# Side-chain substitutions in a minibinder against a SpoIIAA-like protein

The site on this SpoIIAA-like protein from Gemmatimonadota posed a problem of mixed chemistry. Its helices and strands present aromatic and small nonpolar residues among acidic and basic ones, so a binder must cover hydrophobic surface while accommodating charges of both signs. All structures and outcomes described here were computed, not measured in an assay.

Target sequence: MRWTVEFDDARGAAIVRTSGVFDHAAHARMVEDIVSRPEWRPGHPVLFDHRDLDFGDAGYQHMLAAADNHRAHDQQIGAARSALVMKSPADFGRARQFEQMVEGVVRADLAVFTDEDAAWRWLAAGSRAT

Starting binder, of 82 residues: MREEVKKLKKDLEENIDSPEAVIEILKDFVENVKVDSEKEMTYYEYIKSWLFGIQKEVRKGRAEFVKDDVKVLIPFLEEILS

Each variant was built on, and compared with, the best design so far, termed the template.

## 1. Y46Q and F52I

With Y46Q and F52I in place, predicted binding fell. On binder helix 3, Y46 had lain against target G93, R94 and Q97, and F52 against target E99, Q100 and E103. The variant could not be placed reliably. Lost aromatic surface was a plausible cause, although neither mutation was isolated.

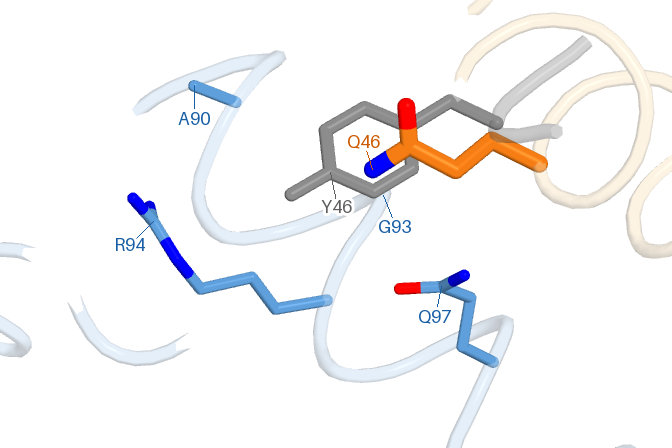
Y46Q near target G93, R94 and Q97, with the old side chain in gray, the new in orange and target residues in blue. In every panel, a dashed line is a polar contact in that particular model; a bond that most other predictions lack is treated as absent in the text.

## 2. V72N

The binding outlook for V72N was likely negative. On binder helix 4, valine had rested against target P89, F92 and T114. No dependable complex emerged with asparagine, whose polar amide probably suited this largely nonpolar patch poorly.

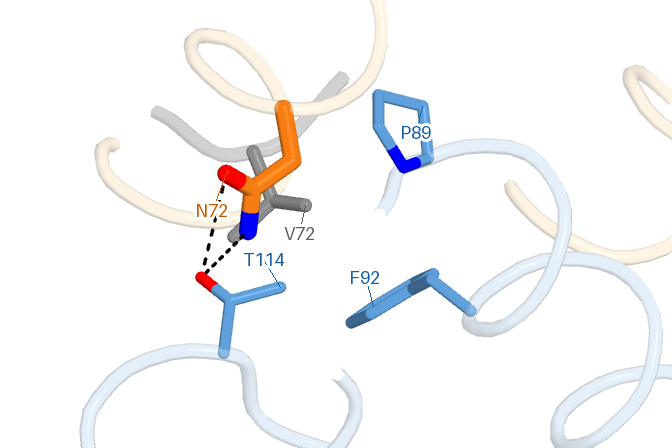
V72N beside target P89, F92 and T114.

## 3. E57Y and F65V

The computed result of E57Y with F65V was poorer binding. Binder E57 had hydrogen-bonded to target W122 while lying near the like-charged target E99, and binder F65 had covered target R121 and W122. The new contacts were uncertain. Valine may have been too short to replace the ring, but the tyrosine's effect could not be separated.

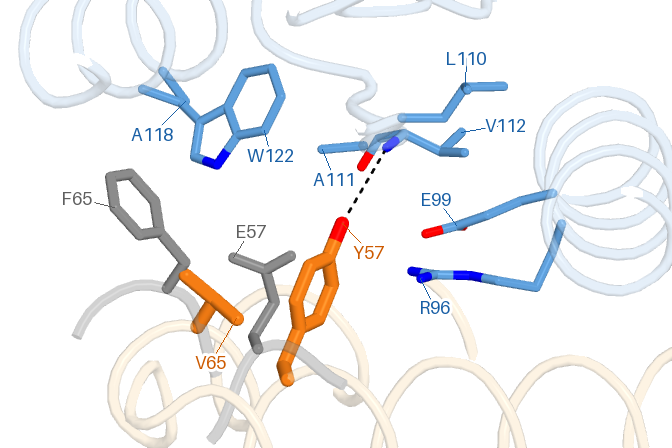
E57Y and F65V among target residues including E99, A111 and W122.

## 4. E57I and D69Y

When the binder took on E57I and D69Y, its engagement was predicted to be severely impaired. Besides removing the glutamate's hydrogen bond, the pair eliminated the salt bridge from binder D69 to target R96. Leaving that arginine without its countercharge may have been costly, though no reliable geometry was available to confirm this.

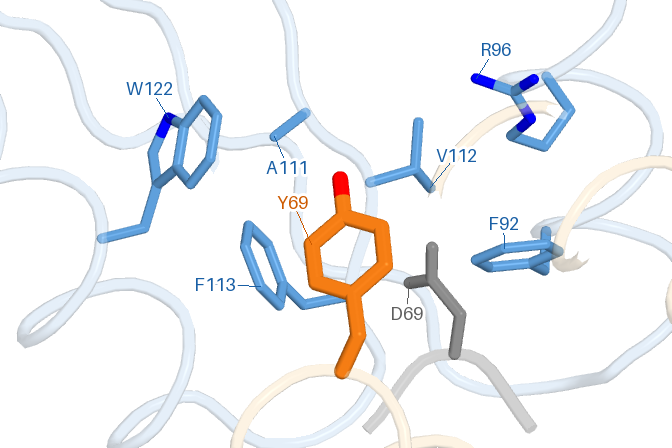
D69Y near target F92, R96 and F113.

## 5. K60R and F76M

For the K60R and F76M variant, the modelled interface bound about as well as before. Arginine kept the lysine's salt bridge to target D109 and added another to target E103. Methionine retained the phenylalanine's contact with target P89 but not A90. Packing also lapsed between binder W50 and target G93, and between binder K56 and target E103. Gains and losses may have cancelled, and the template was unchanged.

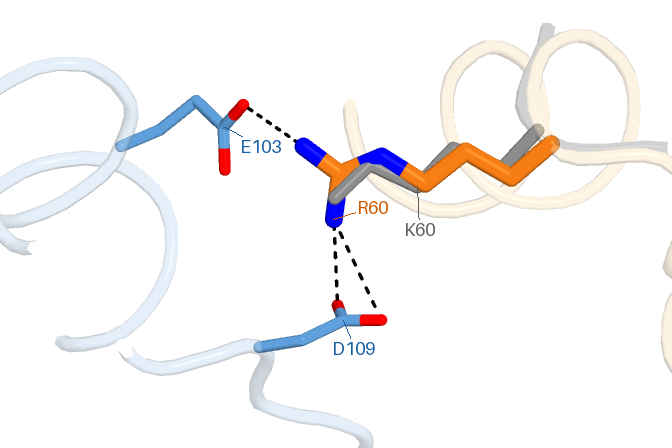
K60R beside target E103 and D109.

## 6. Y46T and S49A

With Y46T and S49A in place, predicted binding stayed roughly level, and the pair was not adopted. Threonine only grazed target G93 and Q97, while alanine kept the serine's contact with target R96 but lost its hydrogen bond to target Q100. Either the lost interactions mattered little, or alanine, which favors helices, compensated for them.

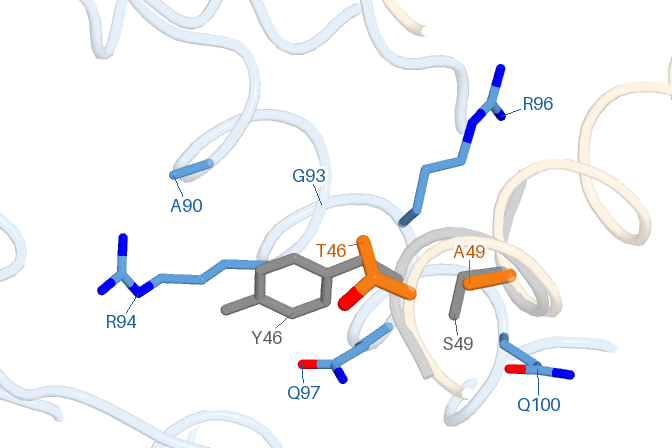
Y46T and S49A near target G93, R96, Q97 and Q100.

## 7. K56R and E57R

The predicted outlook for K56R with E57R was strongly negative. Binder K56 had formed salt bridges with target E99, E103 and D109 and a hydrogen bond to the backbone of target L110. The variant had no well-defined binding mode. Arginine preserves the charge, but its broad guanidinium group may not have fitted the lysine's niche. Alternatively, binder R57 may have been repelled by target R96.

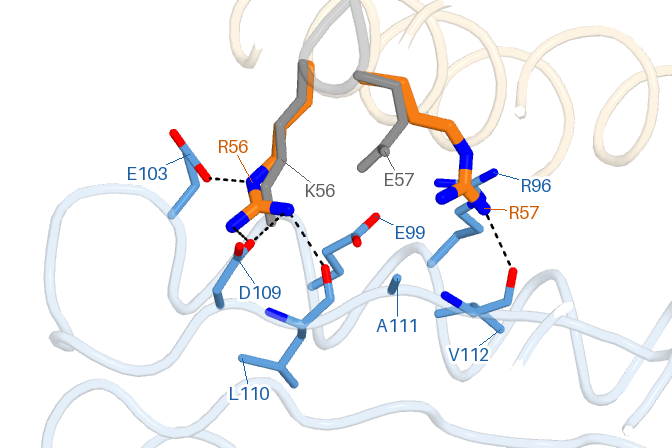
K56R and E57R near target R96, E99, E103 and D109.

## 8. E57I and V72E

E57I with V72E amounted to much poorer computed binding. No trustworthy arrangement was obtained, but a carboxylate in the valine's place, beside target P89 and F92, would probably be costly to strip of water. E57I had now appeared in two heavily penalized pairs and may also have contributed.

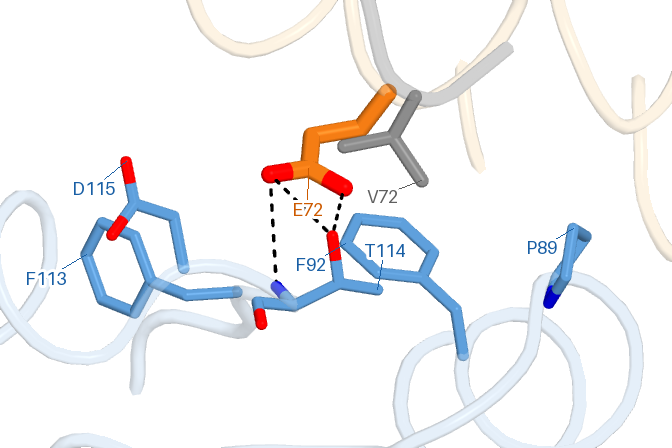
V72E near target P89, F92, T114 and D115.

## 9. G53Y

Once the binder carried G53Y, its expected engagement was greatly weakened. This helix 3 glycine had made only glancing contact with target R96. The tyrosine variant could not be positioned with confidence, but the penalty suggested that there was no room for a bulky ring where the helix approached the target. The starting design remained the template.

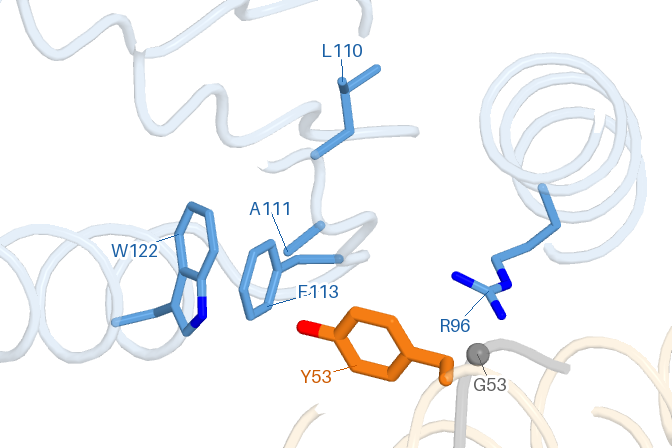
G53Y with target R96, L110, A111, F113 and W122.

## 10. E57F

For the E57F variant, the modelled interface bound far better. Phenylalanine gave up the hydrogen bond to target W122 and settled against target strand residues A111 and F113. The gain plausibly came from covering this nonpolar surface while removing a negative charge near target E99.

Elsewhere, binder F52 gained contact with target R96, binder R62 lost its salt bridge to target D109, and binder D68 came near the like-charged target D115. E57F was carried forward.

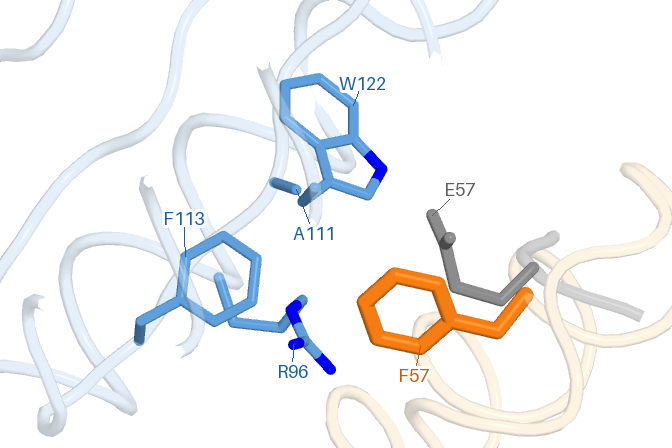
E57F with target R96, A111, F113 and W122.

## 11. R62F

With R62F in place, predicted binding rose. In the template, this helix 4 arginine lay near another positive residue, target R81. Phenylalanine instead leaned on target W122 and R128, probably exchanging repulsion for useful packing. Although binder K60 lost its salt bridge to target D109, R62F joined the template.

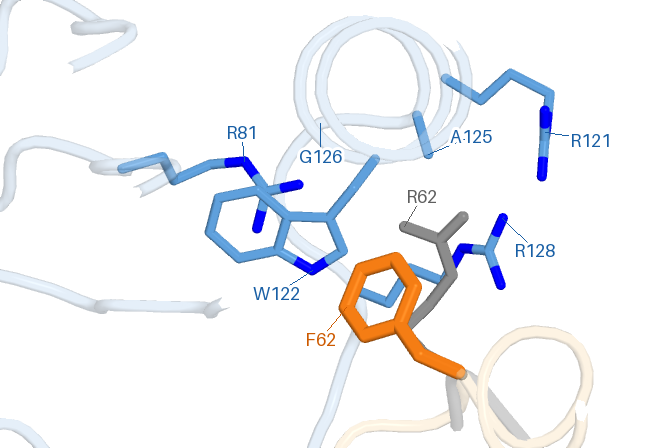
R62F near target R81, W122 and R128.

## 12. F62K and V72D

The computed outlook for F62K with V72D was sharply negative. Lysine touched target A125, but lost the ring's contact with target W122 and brought positive charge close to target R128. Aspartate hydrogen-bonded to the side chain and backbone of target T114 while losing target P89. Binder W50 and F52 also lost contact with target G93 and R96, respectively. The new hydrogen bonds apparently could not offset replacing two hydrophobic groups with charges, and the template was retained.

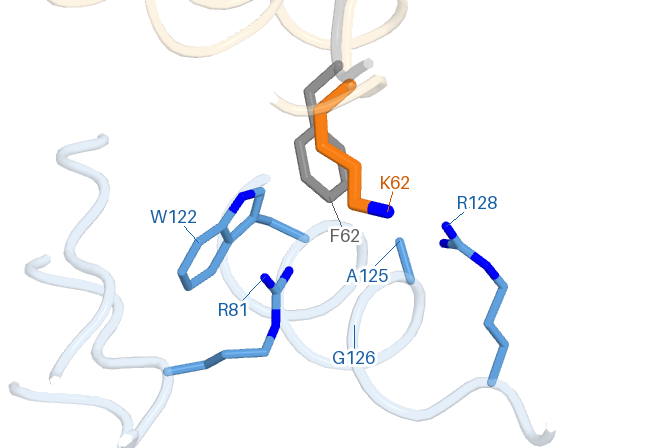
F62K near target W122, A125 and R128.

## 13. E45L and S49A

The net prediction for E45L with S49A was improved binding. Binder E45 had scarcely reached target Q97, whereas leucine met the ring of target Y60. Alanine kept the contact with target R96 and added Q97. Binder K60 regained its salt bridge, binder F65 and D69 gained target A118 and F92, respectively, and binder F52 lost target R96.

The leucine's hydrophobic contact offered a reasonable explanation, but alanine, never tested alone, may have shared the credit. Both mutations were carried forward.

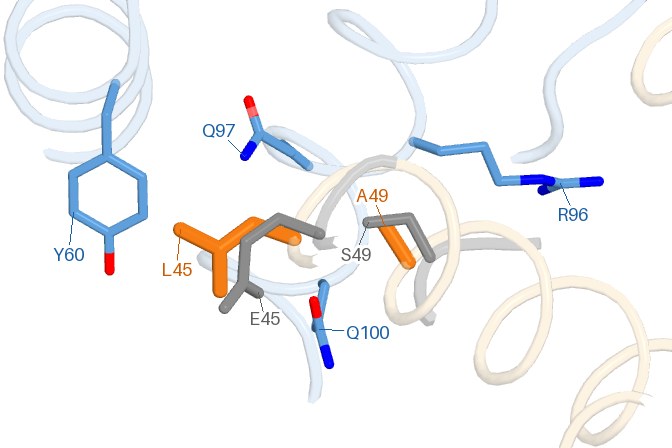
E45L and S49A with target Y60, R96, Q97 and Q100.

## 14. K48N and P75A

When the binder took on K48N and P75A, its engagement was predicted to be enhanced. Binder position 48 only brushed target Q100 before and after, so its contacts explained little. Alanine sat against target P89, which the binder's proline had hardly reached, and removing proline may also have regularized helix 4. Binder E79 now met target P89 too, and binder Y46 gained a hydrogen bond to target R94. Both mutations entered the template, their separate effects unresolved.

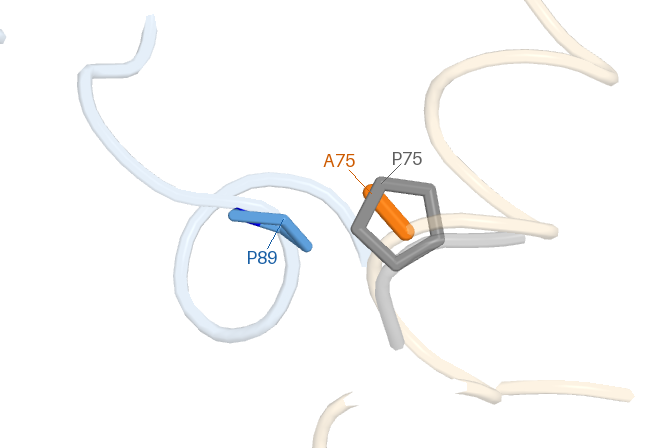
P75A beside target P89.

## 15. V72D and A75K

For the V72D and A75K variant, the modelled interface bound far worse. Aspartate hydrogen-bonded to target T114 but abandoned target P89 and F92, and lysine kept only marginal contact with target P89. Binder Y46 lost its hydrogen bond to target R94, and binder F62 lost contact with target A125. Both mutations put charge on a nonpolar patch, a likely reason for the decline, and neither was kept.

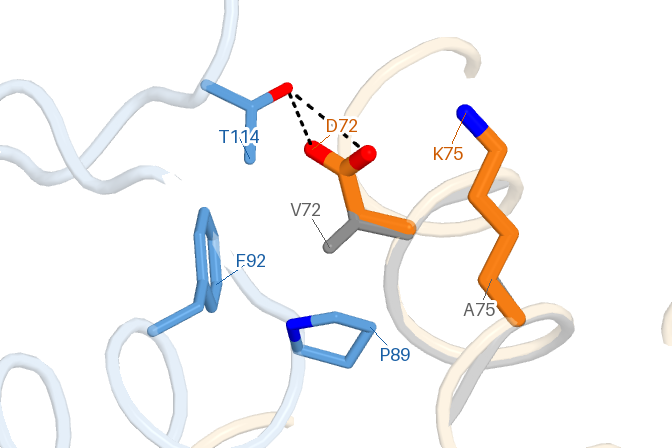
V72D and A75K with target P89, F92 and T114.

## 16. Y46W and F57H

With Y46W and F57H in place, predicted binding held about level. Tryptophan extended the tyrosine's footprint to target A90 and hydrogen-bonded to target Q97 instead of R94. Histidine traded packing against target A111 and F113 for a hydrogen bond to target R96. Binder D68 gained a salt bridge to target R121, while binder D69 lost target F92. Histidine may have served as another uncharged ring, or tryptophan may have masked a loss. The template stood.

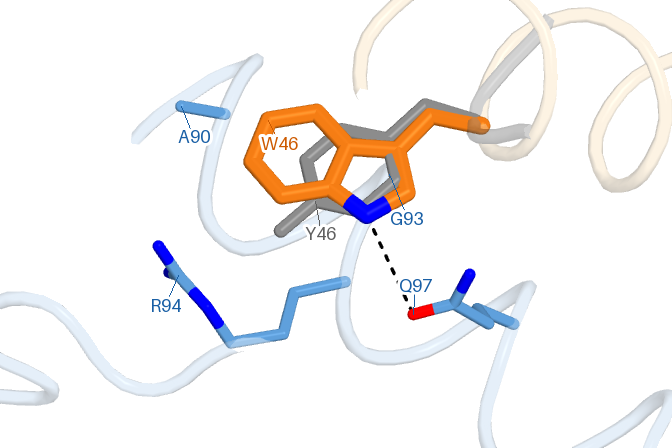
Y46W with target A90, G93, R94 and Q97.

## The final design and the preferences of the site

The best design was variant 14, which carried E45L, K48N, S49A, E57F, R62F and P75A. It had a confidently modelled interface and was predicted to bind far better than the starting design.

Final sequence: MREEVKKLKKDLEENIDSPEAVIEILKDFVENVKVDSEKEMTYYLYINAWLFGIQKFVRKGFAEFVKDDVKVLIAFLEEILS

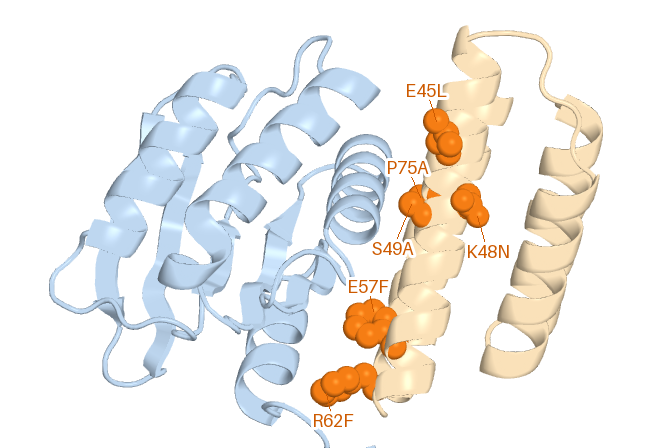
The final complex, with the target in pale blue, the binder in pale orange and side chains that differ from the start as orange spheres.

The predictions favored an interface carried by binder helices 3 and 4. The clearest preferences, each isolated by a single mutation, were for phenylalanine at binder position 57, against target A111 and F113, and at position 62, against target W122 and R128. Valine was favored at position 72, over target P89 and F92. Paired mutations gave less specific support to leucine at 45, asparagine at 48, alanine at 49 and 75, and retained rings at 52 and 65. Position 46 accepted both smaller and larger residues in some pairings.

Charge appeared best kept where it had a partner, with binder K56 among target E99, E103 and D109, and binder D69 opposite target R96. The predictions disfavored a bulky replacement for binder G53, every variant with a polar or charged residue at position 72, and, by inference, charges at positions 57 and 62 that faced like charges on the target.